# Mutating a helical minibinder against ribosomal protein eL22

A loop tryptophan, with an aspartate beside it and other hydrophobic side chains nearby, was the most distinctive residue of this site on eL22, a protein of the eukaryotic large ribosomal subunit. The binder was a helical miniprotein of 64 residues.

Target sequence: MSRGNAAGPKGKKKGVTFTIDCSKPVEDKIMDIASLEKFLQERIKVGGKAGALGETVTLTRDKSKIIVTSDGAFSKRYLKYLTKRYLKKHNVRDWLRVIASNKDRTVYELRYFNIAENEGEEED

Starting binder: QDYLYYIFAGRIALFFARKYAKATPRQRRKIIRIAKRSYRNNPEVYEYFMKELERDLKEYEAQQ

Here is the predicted structure of the unmutated complex.
């Protein structure tokens, strides 16, 4: 389906939703989804103050995904930044990439860097 | 720098040991380069990662 996107809505409490899909690192036990959720609850700044989400930003978990709902003042890029900060805190940032999903632009996926599963000798 | 750094380094070494065993020399150098970058401020964690990778590789190859 094609999408025209002229001037969009803004400023109202219509909310935007972003998702961090952590399935791969959680399955491999190098990430705890509750730990990421707690980190986001503590570090997201609203009005310049961290940890005061109120009703402006809501975090929920769906299995190995974090769903972030916001009144529109929260950006997808800010979510990526915080996710990278989390990965750095746990010393796994250089091993994991925060990649925007081609299937859904509101979703970030955590993927391992590509050492050559795609660059292996062709023939396979 | 805490215990968590070592725990995660060890789990990453385990995850990449099988890939390392099957990797070309160029791919192996890439894994090492990323580890050097990731642990550049924590050389003790880098050394631990390398020891764990080597240990896991030997165990994988022994089981083949």
């Amino acid at each position: 389906m094609s999408r025209g996107n002229a001037a969009g809505p803004k400023g109202k409490k219509k909310g935007v939703t972003f998702t961090i899909d952590c399935s791969k690192p959680v399955e491999d036990k190098i990430m705890d989804i509750a730990s990421l959720e707690k980190f986001l609850q503590e570090r997201i700044k609203v009005g310049g103050k961290a940890g005061a989400l109120g009703e402006t930003v809501t975090l929920t978990r769906d299995k190995s995904k974090i769903i972030v709902t916001s009144d529109g003042a929260f950006s997808k890029r800010y979510l990526k930044y915080l996710t990278k900060r989390y990965l750095k805190k746990h010393n796994v940032r250089d091993w994991l990439r925060v990649i925007a999903s081609n299937k859904d632009r509101t979703v970030y996926e955590l993927r391992y860097f590509n050492i050559a599963e795609n660059e292996g000798e062709e023939e396979d | 720098q805490d215990y968590l750094y070592y725990i995660f380094a060890g789990r990453i070494a385990l995850f990449f040991a099988r890939k390392y065993a099957k990797a070309t020399p160029r791919q192996r150098r890439k894994i090492i380069r990323i580890a050097k970058r990731s642990y550049r401020n924590n050389p003790e964690v880098y050394e631990y990662f390398m020891k764990e990778l080597e240990r896991d590789l030997k165990e994988y190859e022994a089981q083949q």

All structures and effects on binding were computed, and none was measured.

At the start, the target's Trp95 was surrounded by binder residues, including Ile12 and Phe16 from helix 1, Ile31, Ile34 and Ala35 from helix 2, and Phe49 from helix 3. Each trial mutated the working design, meaning the best binder up to that point.

## 1. Isoleucine 34 to methionine, alanine 35 to lysine

The change seemed to hurt predicted binding. In helix 2, Ile34 had rested against the target's Asp94, Trp95 and Phe113, and Ala35 against Trp95. The mutant could not be placed reliably, perhaps because a long, charged lysine did not fit beside the tryptophan ring.

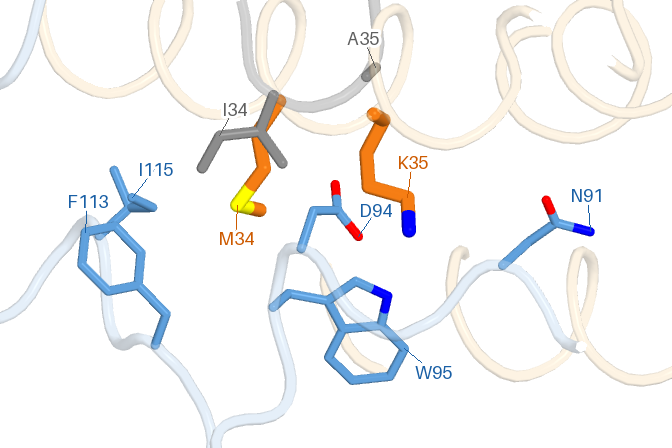
Isoleucine 34 to methionine and alanine 35 to lysine, with old side chains gray, new ones orange, and target residues including Asp94, Trp95 and Phe113 blue. Dashes in these pictures mark polar contacts in a single prediction; the text goes by what most predictions agree on, which may be fewer bonds.

## 2. Lysine 19 to arginine, arginine 37 to isoleucine

This binder underperformed the working design in the prediction. Arg37 in helix 2 had formed a salt bridge with the target's Asp94, which isoleucine only grazed. Position 19 in helix 1 had little contact either way, so the lost charge pair was the likelier cause.

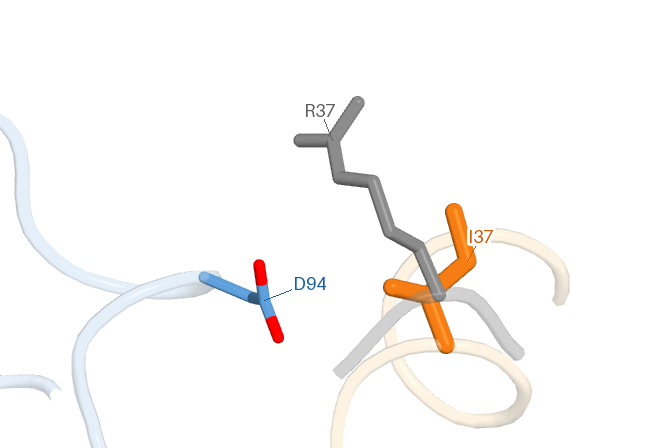
Arginine 37 to isoleucine, beside target Asp94.

## 3. Isoleucine 12 to valine, phenylalanine 16 to alanine

These mutations made predicted binding weaker. Both helix 1 positions still touched the target's Trp95, but position 12 lost target Ile30, and position 16 lost target Tyr112 and Phe113. The smaller side chains probably left this hydrophobic surface underfilled.

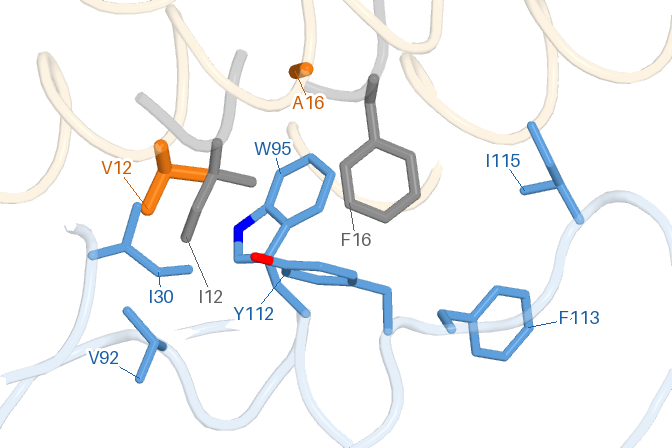
Isoleucine 12 to valine and phenylalanine 16 to alanine, with target Ile30, Trp95, Tyr112 and Phe113.

## 4. Phenylalanine 15 to valine, phenylalanine 16 to tyrosine

The pair seemed to help in the model, and it became the working design. In helix 1, Val15 kept contact with the target's Tyr112 and added Asp28. Tyr16 stayed against target Trp95 and Tyr112 and hydrogen-bonded to the backbone of Phe113. Either mutation could have supplied the gain.

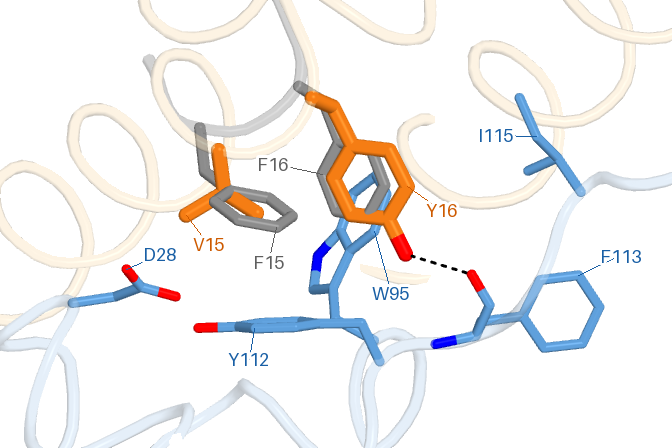
Phenylalanine 15 to valine and phenylalanine 16 to tyrosine, with target Asp28, Trp95, Tyr112 and Phe113.

## 5. Phenylalanine 8 to aspartate, tyrosine 16 to glutamate

The modelled binder fell behind the working design. Phe8 in helix 1 had covered the target's Ile30, His90 and Val92, whereas aspartate only brushed Ile30 and His90. Glu16 retained only target Trp95, suggesting that a carboxylate was a poor substitute for a ring among aromatic neighbours.

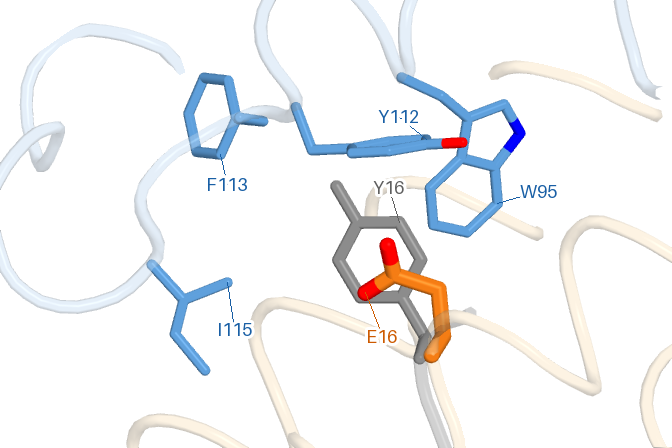
Tyrosine 16 to glutamate, near target Trp95, Tyr112 and Phe113.

## 6. Phenylalanine 8 to tryptophan, arginine 37 to glutamate

Together these made computed binding far weaker. The binder's Trp8 kept the contacts phenylalanine had made, but Glu37 lost the salt bridge to target Asp94. Placing an acid near another acid was the more plausible problem.

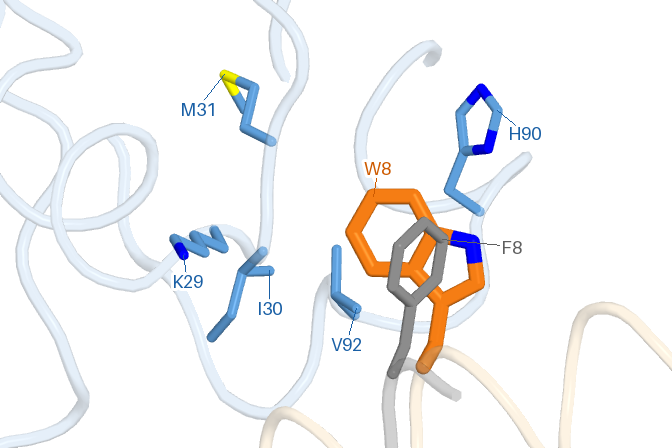
Phenylalanine 8 to tryptophan, with target Ile30, His90 and Val92.

## 7. Phenylalanine 8 to tyrosine, lysine 30 to leucine

This change appeared to improve predicted binding, and both mutations were carried forward. In helix 2, Lys30 had leaned only on the target's Phe113. Leucine also reached Ile115, Asn118 and Glu122 in the adjoining target helix, with a backbone hydrogen bond to Glu122. The binder's Arg26 and Gln27 picked up target Glu119, while Tyr8 lost target His90. The new contacts pointed to leucine's nonpolar packing, although it was not tested alone.

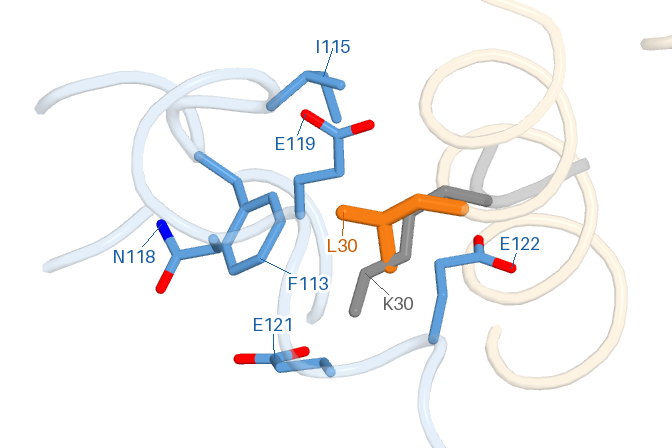
Lysine 30 to leucine, with target Phe113, Ile115, Asn118 and Glu122.

## 8. Proline 25 to lysine, glutamine 27 to glutamate

The variant was predicted to underperform the working design. Position 25 in helix 2 made no lasting contact in either form. Gln27 had touched the target's Ile115 and hydrogen-bonded to Glu119, whereas glutamate merely skimmed Ile115 and Ala116. The acidic target helix may have repelled it.

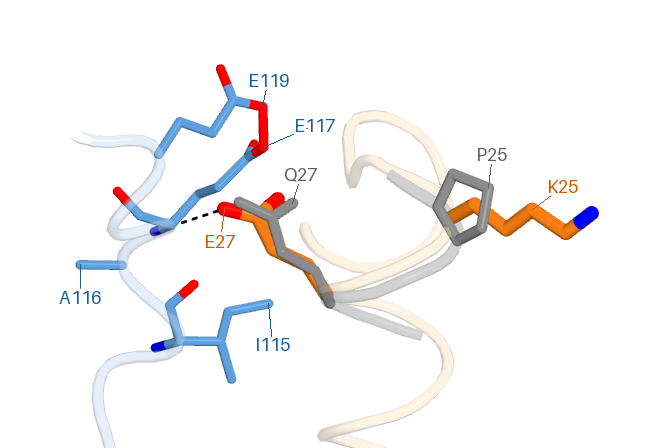
Proline 25 to lysine and glutamine 27 to glutamate, with target Ile115, Ala116 and Glu119.

## 9. Arginine 11 to tryptophan, tyrosine 16 to leucine

These helix 1 mutations made modelled binding much weaker. Trp11 still lay against the target's Lys29 and Ile30 but lacked arginine's hydrogen bond to the Lys29 backbone. Leu16 held target Trp95 while losing Tyr112, Phe113 and Ile115. Both losses could have mattered.

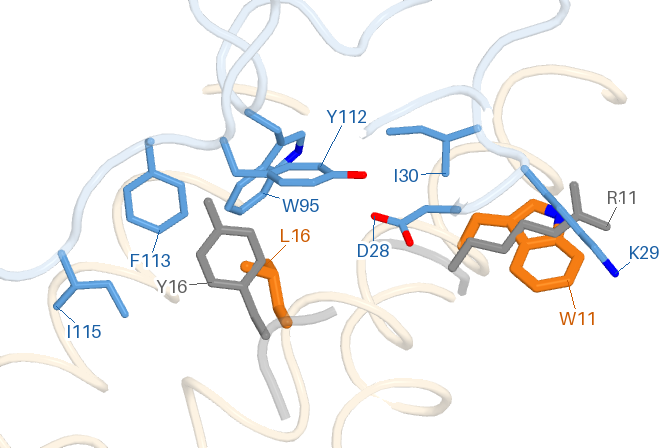
Arginine 11 to tryptophan and tyrosine 16 to leucine, with target Lys29, Ile30, Trp95 and Tyr112.

## 10. Tyrosine 16 to phenylalanine, arginine 40 to lysine

The change seemed to do little to predicted binding, so the working design stayed. Phe16 kept the packing against target Trp95, Tyr112 and Ile115 without the hydrogen bond to Phe113. The binder's loop position 40 had no stable contact before or after. This suggested that the ring at position 16 mattered more than its hydroxyl.

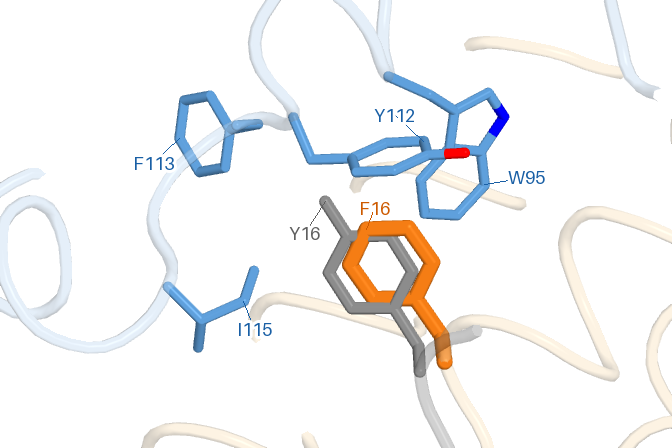
Tyrosine 16 to phenylalanine, among target Trp95, Tyr112, Phe113 and Ile115.

## 11. Tyrosine 5 to aspartate, tyrosine 8 to threonine

In the model, this binder performed about like the working design and was not adopted. Tyr5 had rested on the target's Asn91, and Tyr8 on its Ile30 and Val92. The replacements made only glancing contact, so this end of helix 1 apparently contributed little.

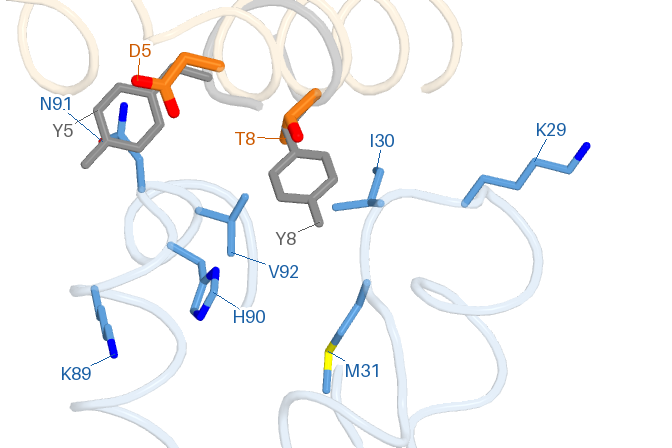
Tyrosine 5 to aspartate and tyrosine 8 to threonine, near target Ile30, Asn91 and Val92.

## 12. Isoleucine 12 to leucine, arginine 29 to isoleucine

The pair weakened predicted binding. Leu12 kept the target's Ile30 and Trp95 but lost Val92. In helix 2, replacing Arg29 removed a salt bridge to target Glu122. Altered shape, lost charge or both could have been responsible.

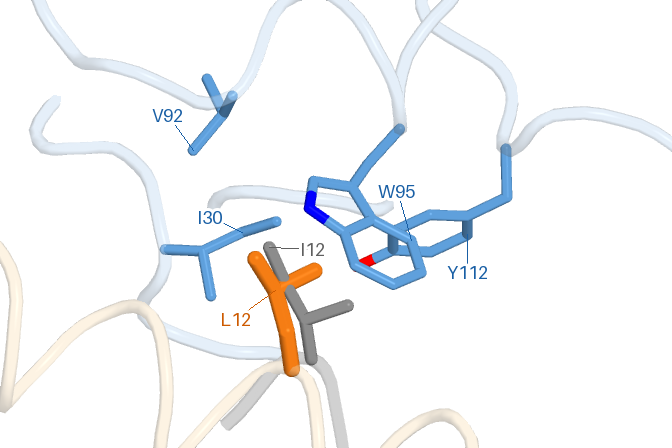
Isoleucine 12 to leucine, with target Ile30, Val92 and Trp95.

## 13. Arginine 26 to lysine, serine 38 to tyrosine

This change seemed to hurt badly in the prediction, leaving no trustworthy bound arrangement. In helix 2, Arg26 had contacted the target's Glu119 and Glu122, and Ser38 had sat against its Asp94. Tyrosine may have been too bulky there, but no new contacts were available to check.

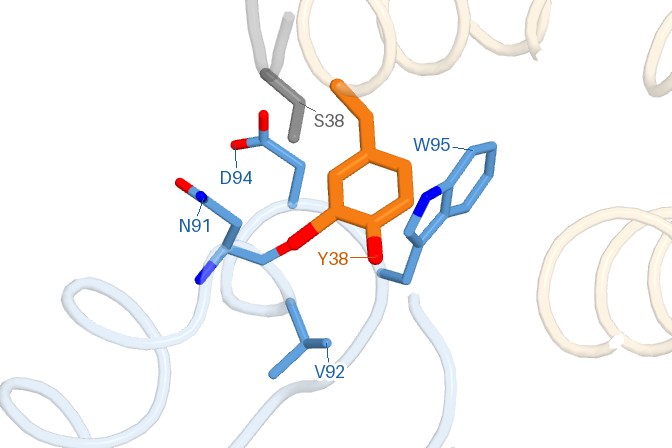
Serine 38 to tyrosine, near target Asp94 and Trp95.

## 14. Alanine 35 to tryptophan, arginine 37 to histidine

The binder was computed to fall far short of the working design, and its position on the target was uncertain. A large ring at position 35 probably crowded target Trp95. Histidine, shorter than arginine and mostly neutral, was also unlikely to preserve the salt bridge to target Asp94.

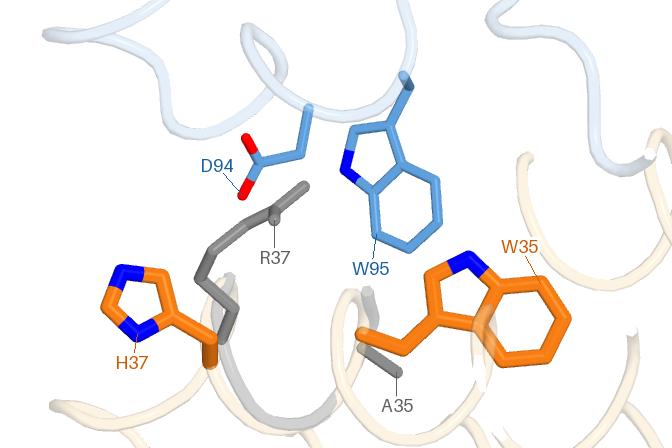
Alanine 35 to tryptophan and arginine 37 to histidine, beside target Asp94 and Trp95.

## 15. Leucine 30 to arginine, arginine 37 to methionine

These mutations made expected binding weaker. Arg30 touched the target's Ile115 and hydrogen-bonded to its backbone, but gave up leucine's wider contacts. Met37 hardly reached target Asp94 and had no charge to pair with it, so both positions plausibly contributed.

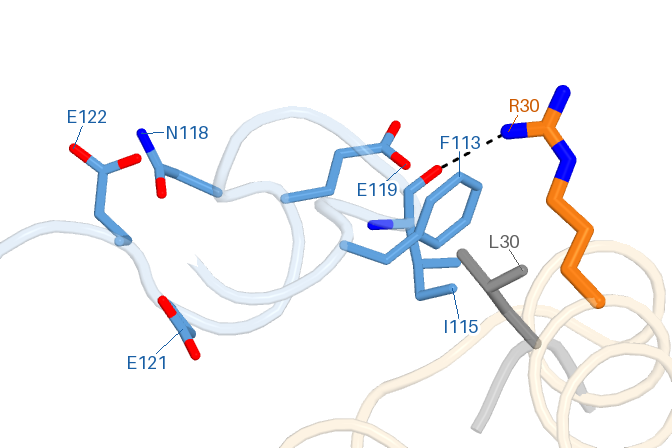
Leucine 30 to arginine, with target Phe113, Ile115, Asn118 and Glu122.

## 16. Leucine 30 to glycine, alanine 35 to serine

The change appeared to harm modelled binding. Gly30 kept none of leucine's contacts, and the binder's Gln27 lost its hold on target Glu119. Ser35 still sat against target Trp95, making the missing leucine side chain the likelier cause.

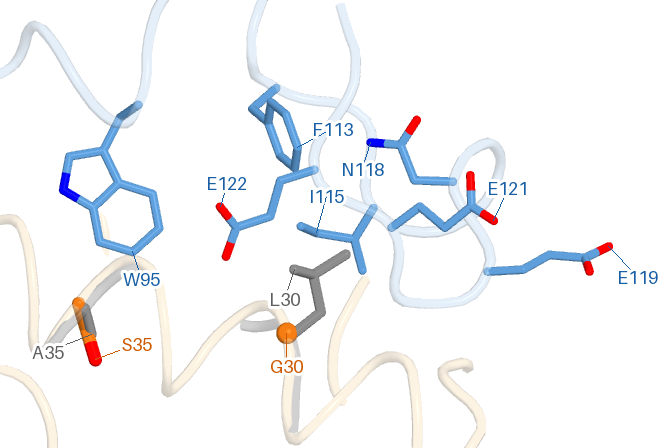
Leucine 30 to glycine and alanine 35 to serine, with target Trp95, Phe113, Ile115 and Glu122.

## 17. Leucine 30 to phenylalanine, alanine 35 to phenylalanine

This variant trailed the working design by a wide predicted margin and had no dependable placement. As with lysine and tryptophan, a large residue at binder position 35 may have collided with target Trp95. That left the effect of the binder's Phe30 unresolved.

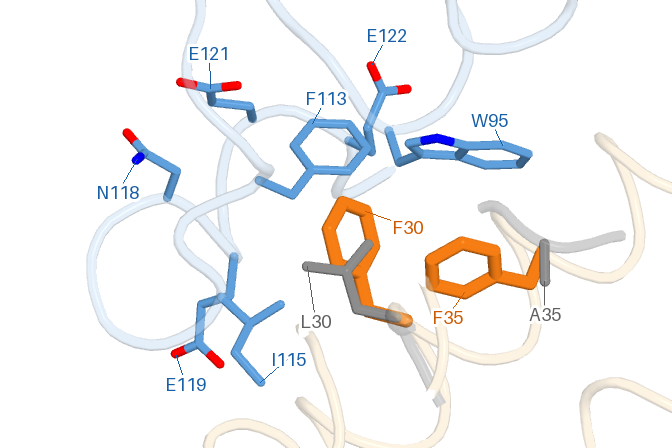
Leucine 30 to phenylalanine and alanine 35 to phenylalanine, with target Trp95, Phe113 and Ile115.

## 18. Tyrosine 16 to glycine, leucine 30 to glutamine

The mutations made predicted binding far weaker. Gly16 no longer engaged the target, and Gln30 retained only target Ile115. Together they probably stripped much of the packing from the surface around the target's Phe113.

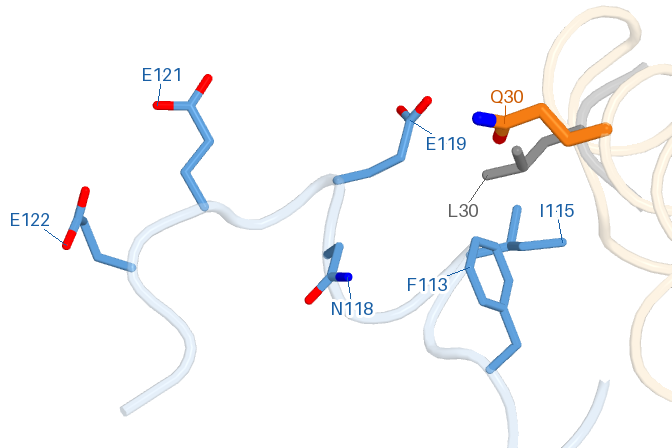
Leucine 30 to glutamine, near target Phe113, Ile115 and Glu122.

## 19. Tyrosine 16 to threonine, arginine 40 to glutamine

The change seemed to reduce computed binding. Thr16 only brushed the target's Trp95 and lost Tyr112, Phe113 and Ile115. The binder's loop position 40 again made no steady contact, so losing the ring was the probable cause.

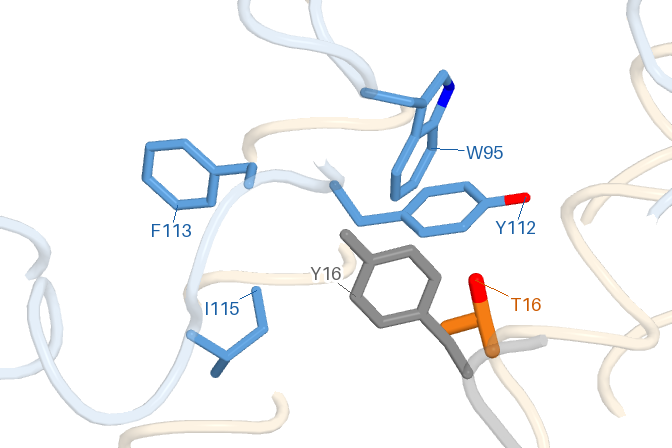
Tyrosine 16 to threonine, with target Trp95, Tyr112, Phe113 and Ile115.

## The final design and what the target wanted

The best design came from trial 7 and was predicted to bind far better than the start. It carried phenylalanine 8 to tyrosine, phenylalanine 15 to valine, phenylalanine 16 to tyrosine and lysine 30 to leucine.

Final binder: QDYLYYIYAGRIALVYARKYAKATPRQRRLIIRIAKRSYRNNPEVYEYFMKELERDLKEYEAQQ

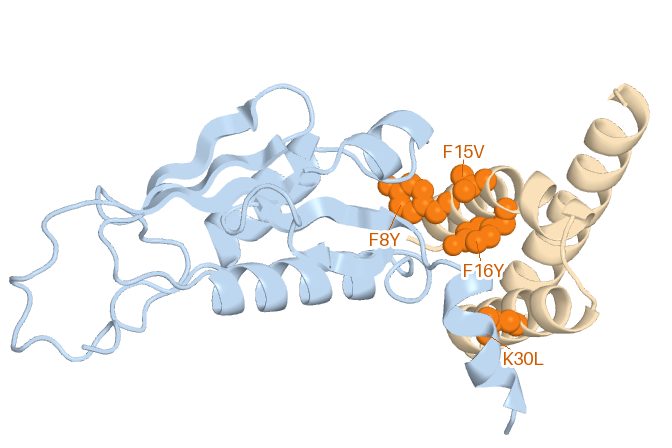
The whole final complex, with the target pale blue, the binder pale orange and side chains that differ from the start as orange spheres.

The predictions favored a close hydrophobic fit around the target's Trp95. On the binder, that meant tyrosine or phenylalanine at 16, isoleucine at 12 and a small residue such as alanine at 35, with Ile31, Ile34 and Phe49 completing the enclosure. Leucine at 30 extended the packing to the target's Phe113 and Ile115.

Around that core, the predictions favored partners for the target's acids: binder Arg37 for Asp94, binder Gln27 for Glu119 and binder Arg29 for Glu122. The binder's Arg11 added a hydrogen bond to the target backbone, while positions 5 and 8 looked tolerant.

Because mutations came in pairs, these preferences remained inferences. The modelled results argued against bulk at binder positions 35 and 38, a nonaromatic residue at 16, glycine or a polar side chain at 30, and acids at 27 or 37, where they would face the target's own negative charges.